# Substitutions in a nanobody directed at a DUF4160 domain-containing protein

Target, a DUF4160 domain-containing protein: MPKIFEYLGIVIFFYSNEHEPIHVHAKKGEFQSKAEFGIRNGEITEIKIKNISGASPLKGKELKNFEIFLEKYAEKIVEKWVNYFVYHKDVEFEKITKKLK

Starting binder, a nanobody (VHH): QVQLVESGGGSVQAGGSLRLSCAASGKTSSILPMGWFRQAPGKEREGVAALFRRSGNTYYADSVKGRFTVSLDNAKNTVYLQMNSLKPEDTALYYCAAVALIDDDDGLAYVSIYWGQGTQVTVSA

Co-folded model of the target and the binder:
């Protein structure tokens, strides 16, 4: 499952099978959460962070950082998803070192 | 519903050029790509080129990079593939594809692909 981004020590990666809706996993240390994308009128309108069974979820500062990252990078995540799952293109891992606001 | 109509295929000698067109009707996603796949006899369909409409980002298969250019005319809702320096191995049925973001019953986003019927490109030695 490819890593697609890292932001402030949070590793974002695809962990999916071909039948699932668009989502990503995020991990820092032993903590892990996933994010699912909601749409309306063909546009991403909502991002829902969910717990993963058997894993401790991101919380506090790490959860907040993940939320900010998702808000800024939703479209790039979807582009990487399509490149990877539809065009079978290797996706570039990108490390984001600047704090997003 | 999205309908895709390809045109511009044909026969050409190696080294030649062709320009494929794909007119789209219906609702297409602004953030997901339109592009081209191809399938040669006995082979699996492969991605050739894509253009992400909102970002302007493009993808090209390694085998066509530098020779093919994908472009979009937003006013006509038409994607193009300019194919230069054609080789016999480019011979295939070329399909226009529009990748769409659609929802399920829970409102979650998933990807679906709308296909054209294909246009034949034949490159002779």
């Amino acid at each position: 499952m490819p890593k697609i981004f890292e932001y402030l020590g949070i590793v974002i990666f695809f962990y999916s099978n071909e039948h699932e809706p668009i989502h990503v996993h995020a991990k820092k240390g032993e903590f892990q959460s996933k994010a699912e994308f909601g749409i309306r009128n063909g546009e991403i309108t909502e991002i829902k962070i969910k717990n993963i069974s058997g894993a401790s979820p991101l919380k506090g500062k790490e959860l907040k950082n993940f939320e900010i990252f998702l808000e800024k990078y939703a479209e790039k995540i979807v582009e990487k998803w399509v490149n990877y799952f539809v065009y079978h293109k290797d996706v570039e891992f990108e490390k984001i070192t600047k704090k997003l606001k | 519903q999205v309908q895709l109509v390809e045109s511009g295929g044909g026969s050409v000698q190696a080294g030649g050029s062709l320009r494929l067109s794909c007119a789209a009707s219906g609702k297409t996603s602004s953030i997901l790509p339109m592009g081209w796949f191809r399938q040669a006899p006995g082979k699996e369909r492969e991605g050739v080129a894509a253009l992400f409409r909102r970002s302007g980002n493009t993808y090209y298969a390694d085998s066509v990079k530098g020779r093919f250019t994908v472009s979009l005319d937003n006013a006509k809702n038409t994607v193009y593939l300019q194919m230069n320096s054609l080789k016999p191995e480019d011979t295939a049925l070329y399909y226009c594809a529009a990748v769409a973001l659609i929802d399920d019953d829970d409102g979650l986003a998933y990807v679906s692909i709308y296909w054209g019927q294909g246009t034949q490109v034949t490159v002779s030695a």

The target site combines a helical face, running from Glu75 to Tyr87, with a strand around Phe37 and Ile39 and the neighbouring loops. The binder's CDR2 loop meets the helix, while CDR3 hydrogen-bonds to the strand's backbone. Numbering is sequential along each chain and follows no antibody scheme.

All structures and effects on binding are computed, so they are plausible estimates rather than measurements. Each variant is made from and compared with the baseline, the best design up to that point.

## 1. Positions 30 and 35

The variant changing serine 30 to tyrosine and glycine 35 to proline is predicted to bind the target far worse. In CDR1, Tyr30 reaches target Asn41 and Gly42, where serine had no steady contact, and Pro35 presses against target Tyr87. Binder Arg54 loses its packing on target Glu75. Proline may strain the backbone, although either substitution could be responsible.

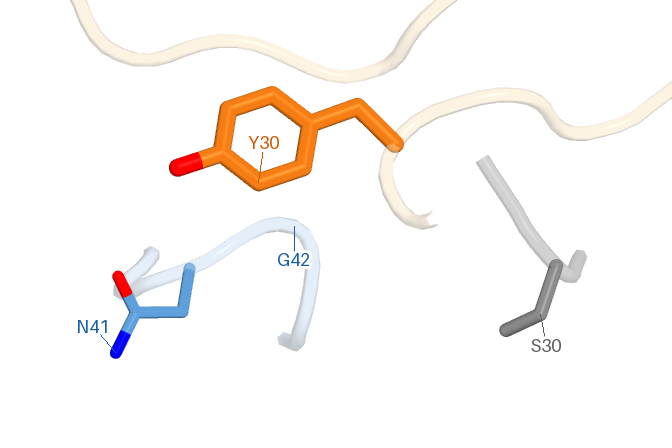
Serine 30 (gray) to tyrosine (orange) beside target Asn41 and Gly42 (blue), with the old binder laid onto the new pose. In every panel, a dashed line is a polar contact in that particular model; the text goes by what most predictions agree on, which may be fewer bonds.

## 2. Positions 32 and 109

The predicted affinity conferred by leucine 32 to phenylalanine and alanine 109 to glycine exceeds that of the baseline. Leu32 only grazed the target helix, whereas Phe32 rests on its Val78 and Glu79. Gly109 gives up packing on target Phe37 and Ile39 but keeps the backbone hydrogen bonds to Ile22 and Phe37. Fuller coverage of the helix is a plausible but unisolated cause. Both substitutions are carried forward.

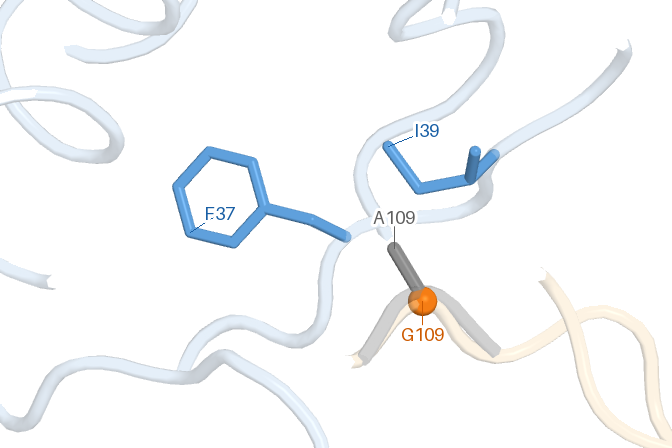
Alanine 109 to glycine, with target Phe37 and Ile39.

## 3. Positions 35 and 102

Modelling indicates that changing glycine 35 to methionine and isoleucine 102 to leucine weakens the interface. Met35 lies against target Val86 and Tyr87, but binder Tyr59 loses its hold on that tyrosine. Position 102, in CDR3, stays marginal to target Ile39. A side chain at 35 may disturb the existing fit around the target's ring.

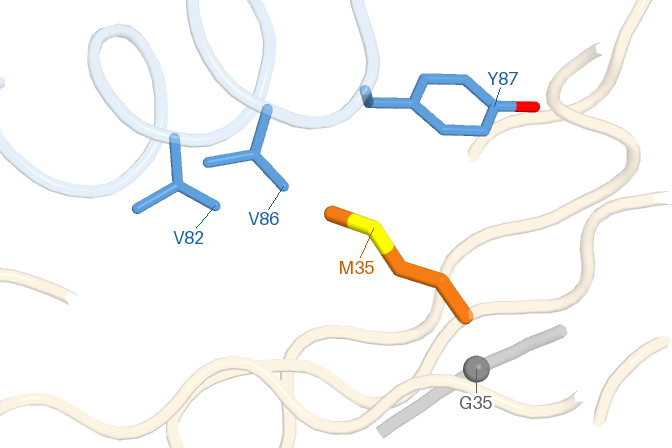
Glycine 35 to methionine, with target Val82, Val86 and Tyr87.

## 4. Positions 59 and 109

Against the baseline, tyrosine 59 to isoleucine with glycine 109 to arginine is predicted to give a far poorer binder. Arg109 loses the backbone hydrogen bonds to target Ile22 and Phe37 and brings its positive charge close to target Arg40. Ile59 retains contact with target Tyr87 and Lys89 and adds Asn83. Lost backbone pairing and repulsion probably outweigh the gains, which include a salt bridge from binder Asp62 to target Lys89.

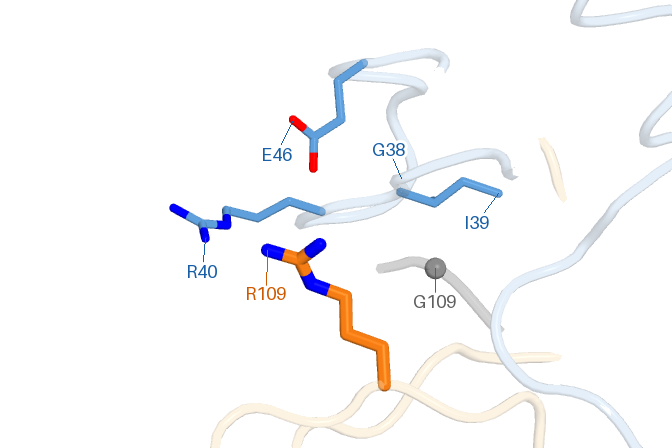
Glycine 109 to arginine near target Ile39 and Arg40, with the old binder laid onto the new pose.

## 5. Positions 30 and 109

The variant changing serine 30 to threonine and glycine 109 to alanine is expected to bind about as well as the baseline. Thr30 settles against target Gly42, and Ala109 regains packing on target Phe37 and Ile39 with its backbone bonds intact. Binder Leu101 loses contact with target Gly42. A methyl group appears to fit at 109, but neither substitution is kept.

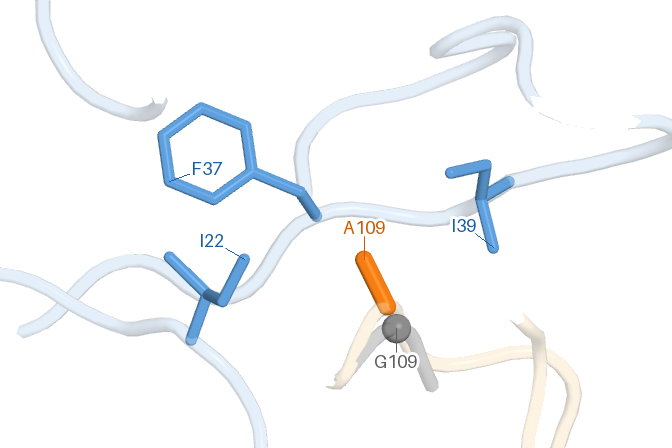
Glycine 109 to alanine, with target Ile22, Phe37 and Ile39.

## 6. Positions 32 and 52

The computed affinity conferred by phenylalanine 32 to glutamine and phenylalanine 52 to serine falls far below that of the baseline. Together the rings covered target Val78, Glu79, Val82 and Asn83. Gln32 instead hydrogen-bonds to the backbone of target Gly42, and Ser52 scarcely reaches Glu79. The new polar contact seems a poor exchange for aromatic packing along the helix.

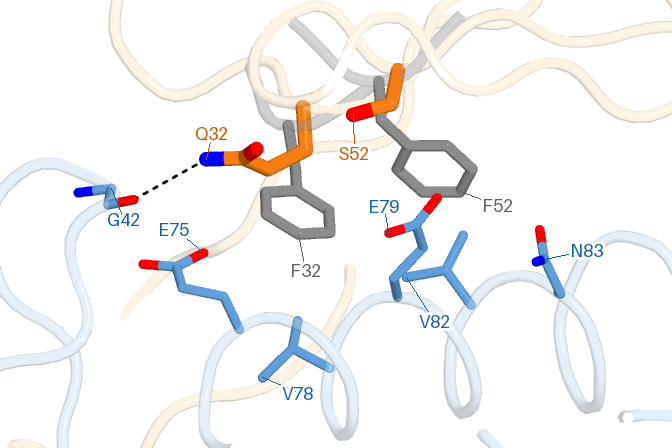
Phenylalanine 32 to glutamine and phenylalanine 52 to serine, with target Gly42, Val78, Glu79 and Val82.

## 7. Positions 30 and 113

Modelling suggests that serine 30 to threonine with isoleucine 113 to valine strengthens the interface. Thr30 makes firmer contact with target Gly42 than serine did, the shorter Val113 still meets target Val86, and binder Tyr110 gains packing on target Glu20 and Pro21. Since Thr30 brought no net gain in variant 5, the benefit may depend on Val113 or on the combination. Both enter the baseline.

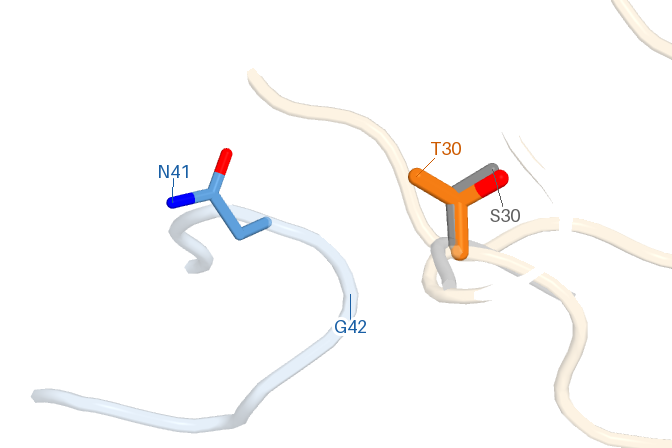
Serine 30 to threonine, with target Asn41 and Gly42.

## 8. Positions 103 and 105

Changing aspartate 103 to glycine and aspartate 105 to proline is predicted to leave binding essentially unchanged. Gly103 largely gives up the aspartate's contact with target Ile39, and position 105 has no persistent target contact in either form. Neither CDR3 carboxylate appears essential, and the baseline stands.

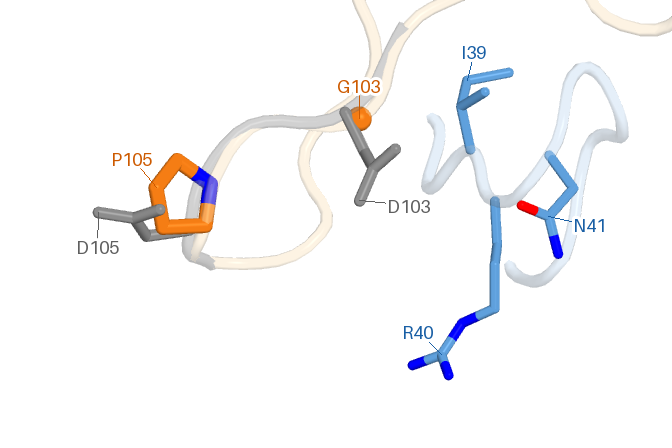
Aspartate 103 to glycine and aspartate 105 to proline, with target Ile39, Arg40 and Asn41.

## 9. Positions 99 and 102

The variant changing valine 99 to phenylalanine and isoleucine 102 to leucine is predicted to bind far worse. In the baseline, Val99 sits against target Val82 and Val86, while Ile102 only brushes Ile39. The variant cannot be placed reliably on the target, so its contacts are unknown. One inference is that a phenyl ring overfills a space suited to valine.

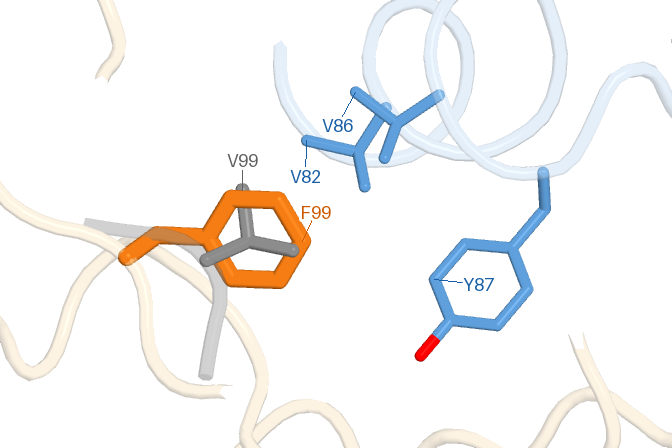
Valine 99 to phenylalanine, with target Val82, Val86 and Tyr87.

## 10. Positions 35 and 103

The modelled affinity conferred by glycine 35 to glutamate and aspartate 103 to glutamate trails that of the baseline by a wide margin. Glu35 contacts target Tyr87 and forms a salt bridge with Lys89, while Glu103 preserves contact with target Ile39. However, binder Ala50 and Tyr59 lose their packing on target Tyr87, as does binder Phe37 on target Val86. As with proline and methionine, filling position 35 may crowd this end of the helix.

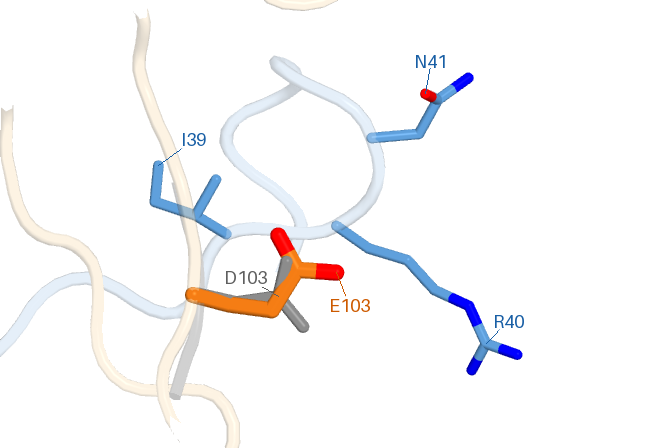
Aspartate 103 to glutamate, with target Ile39, Arg40 and Asn41.

## 11. Positions 59 and 102

In the model, tyrosine 59 to phenylalanine with isoleucine 102 to valine leaves the interface about as strong. Phe59 keeps the packing on target Tyr87 and Lys89, suggesting that the ring suffices without its hydroxyl. Val102, like isoleucine, only skims target Ile39. Neither substitution is adopted.

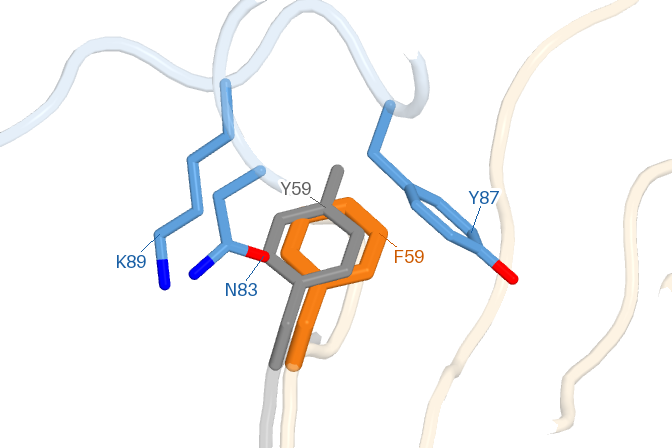
Tyrosine 59 to phenylalanine, with target Asn83, Tyr87 and Lys89.

## 12. Positions 32 and 59

Against the baseline, phenylalanine 32 to histidine with tyrosine 59 to threonine is predicted to yield a poorer binder. Phe32 covered target Val78, Glu79 and Val82, whereas the more polar His32 makes only glancing contact with the helix. Thr59 gains a hydrogen bond to target Asn83 but no longer reaches Tyr87, and binder Val99 loses target Val86. Reduced nonpolar packing from either substitution could explain the decline.

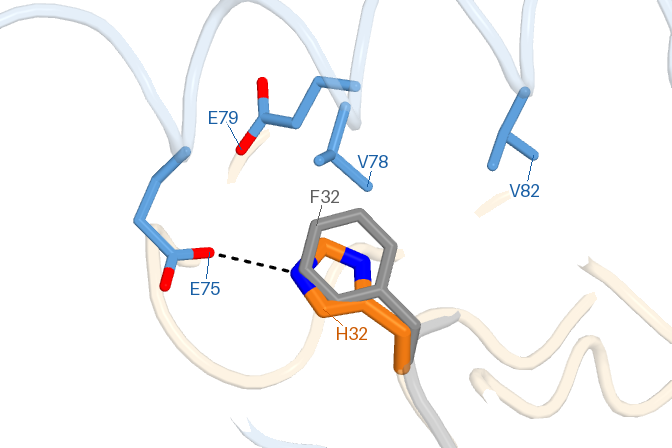
Phenylalanine 32 to histidine, with target Glu75, Val78, Glu79 and Val82.

## 13. Positions 102 and 107

The variant changing isoleucine 102 to leucine and glycine 107 to glutamine is expected to bind far worse. Gln107 keeps the backbone hydrogen bond to target Ile39 and adds contact with Arg40, while Leu102 has no steady partner. Binder Ile31 gains contacts, but Thr30 and Leu101 lose target Gly42, and Phe32 loses target Glu79. These exchanges do not clearly explain so large a decline; the loop may need glycine's conformational freedom.

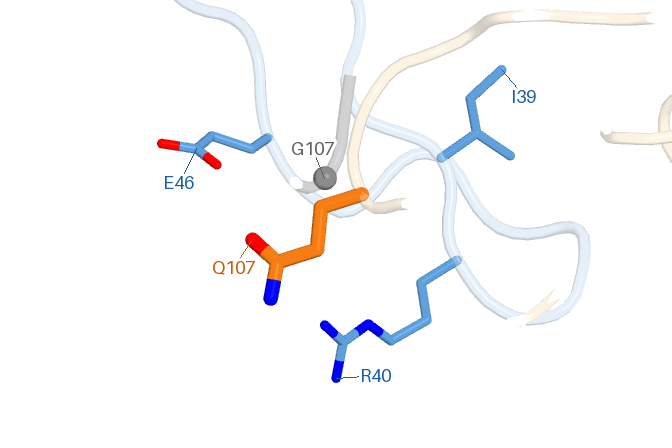
Glycine 107 to glutamine, with target Ile39, Arg40 and Glu46.

## 14. Positions 52 and 54

The predicted affinity conferred by phenylalanine 52 to leucine and arginine 54 to glutamate lies far below that of the baseline. Arg54 formed salt bridges with target Glu43 and Glu75, and Glu54 puts a negative charge beside those same carboxylates. Leu52 keeps contact with target Glu79 but loses Val82 and Asn83, and binder Ser55 no longer hydrogen-bonds to Glu79. Repulsion and thinner packing probably both contribute.

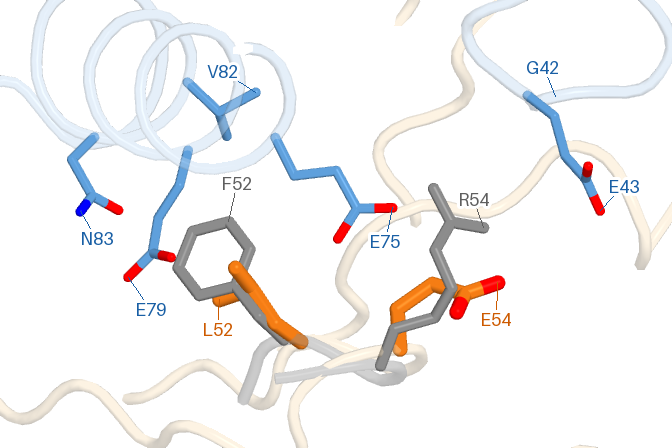
Arginine 54 to glutamate and phenylalanine 52 to leucine, with target Glu43, Glu75, Glu79 and Val82.

## 15. Positions 33 and 111

Modelling indicates that proline 33 to asparagine with valine 111 to threonine strengthens the interface. Asn33 keeps proline's contact with target Val82 and adds packing and a hydrogen bond to Tyr87. Thr111, similar in shape to valine, stays on target Ile22, while binder Thr30 loosens from target Gly42. The new hydrogen bond is a plausible cause, though threonine's polarity may also help. Both substitutions are carried forward.

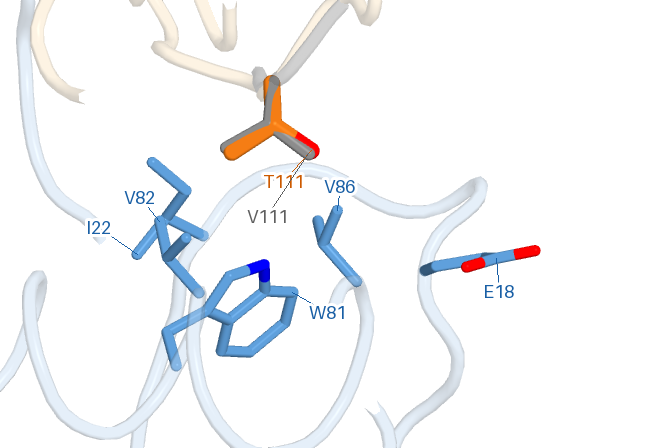
Valine 111 to threonine, with target Glu18, Ile22 and Trp81.

## 16. Positions 30 and 102

Against the baseline, threonine 30 to asparagine with isoleucine 102 to leucine is predicted to give a comparable binder. Asn30 turns a slight contact with target Gly42 into packing and a hydrogen bond to its backbone. Leu102 remains peripheral to target Ile39. Its tolerance here suggests that the declines in variants 3, 9 and 13 stem mainly from the accompanying substitutions. The baseline is retained.

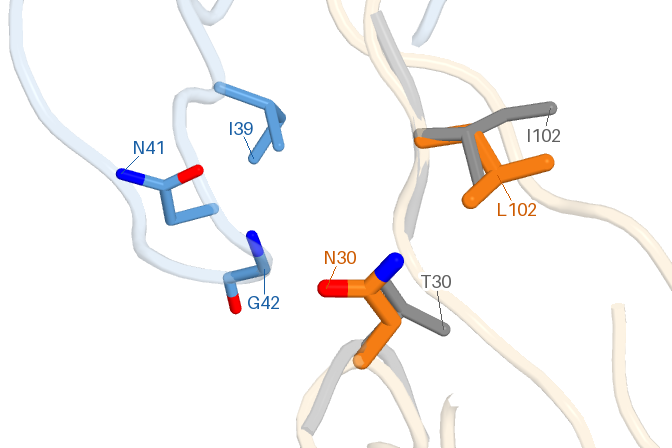
Threonine 30 to asparagine and isoleucine 102 to leucine, with target Ile39, Asn41 and Gly42.

## 17. Positions 103 and 108

The variant changing aspartate 103 to glycine and leucine 108 to asparagine is predicted to bind about as well as the baseline. Gly103 again loses most contact with target Ile39, and Asn108 keeps target Pro21 but loses Glu36. New hydrogen bonds from binder Arg54 and Leu101 to the backbone of target Gly42 may compensate. Neither substitution is kept.

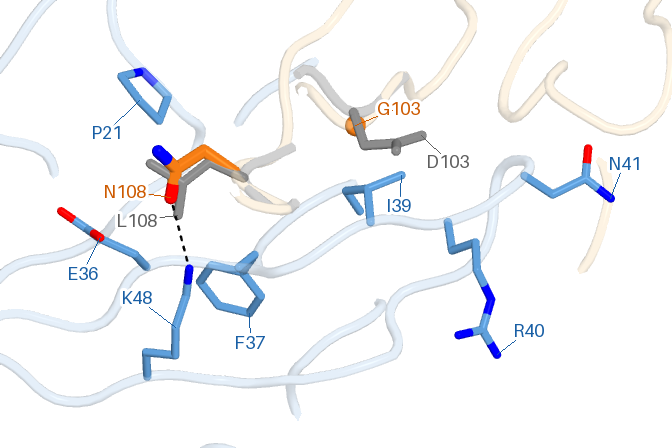
Leucine 108 to asparagine and aspartate 103 to glycine, with target Pro21, Glu36 and Ile39.

## 18. Positions 52 and 111

The computed affinity conferred by phenylalanine 52 to serine and threonine 111 to isoleucine trails that of the baseline. Ile111 extends its contacts from target Ile22 to Trp81 and Val82. Ser52, however, retains only a trace of the ring's packing on target Glu79 and none on Val82 or Asn83. Together with variants 6 and 14, this points to the missing ring as the likelier cause.

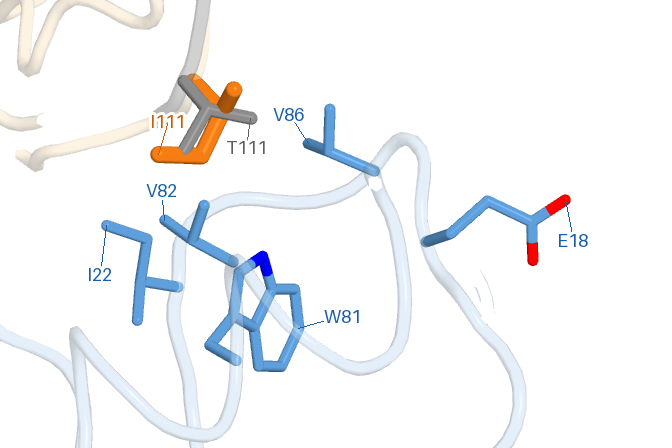
Threonine 111 to isoleucine, with target Ile22, Trp81 and Val82.

## Final design and target preferences

The best design is variant 15, predicted to bind far better than the starting nanobody. It carries serine 30 to threonine, leucine 32 to phenylalanine, proline 33 to asparagine, alanine 109 to glycine, valine 111 to threonine and isoleucine 113 to valine.

Final sequence: QVQLVESGGGSVQAGGSLRLSCAASGKTSTIFNMGWFRQAPGKEREGVAALFRRSGNTYYADSVKGRFTVSLDNAKNTVYLQMNSLKPEDTALYYCAAVALIDDDDGLGYTSVYWGQGTQVTVSA

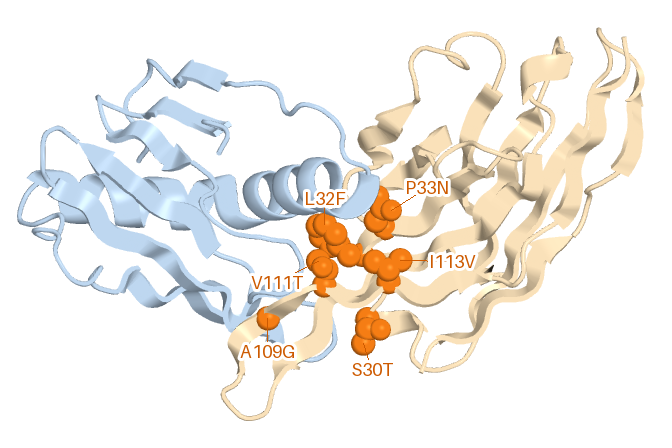
The final complex, with the target pale blue, the binder pale orange and the side chains that differ from the start as orange spheres.

Because the substitutions come in pairs, preferences at single positions remain inferences. Along the target helix, the predictions favor phenylalanine at binder positions 32 and 52, over target Val78, Glu79 and Val82, and compact valines at 99 and 113, against target Val86. Around target Tyr87 they favor a hydrogen-bonding asparagine at 33, glycine at 35 and tyrosine or phenylalanine at 59. Binder Arg54 complements target Glu75, while Ser55 and Asn57, never varied, hydrogen-bond to target Glu79.

Along the target strand, the predictions favor backbone pairing, with glycine at binder position 107 and glycine or alanine at 109. Nearby, threonine at 111 suits target Ile22. Binder positions 102, 103, 105 and 108 appear tolerant, and 30 accepts small polar residues.

The predictions disfavor bulk at binder positions 35, 99, 107 and 109, loss of the phenyl rings facing the helix, positive charge near target Arg40, and negative charge near target Glu43 and Glu75.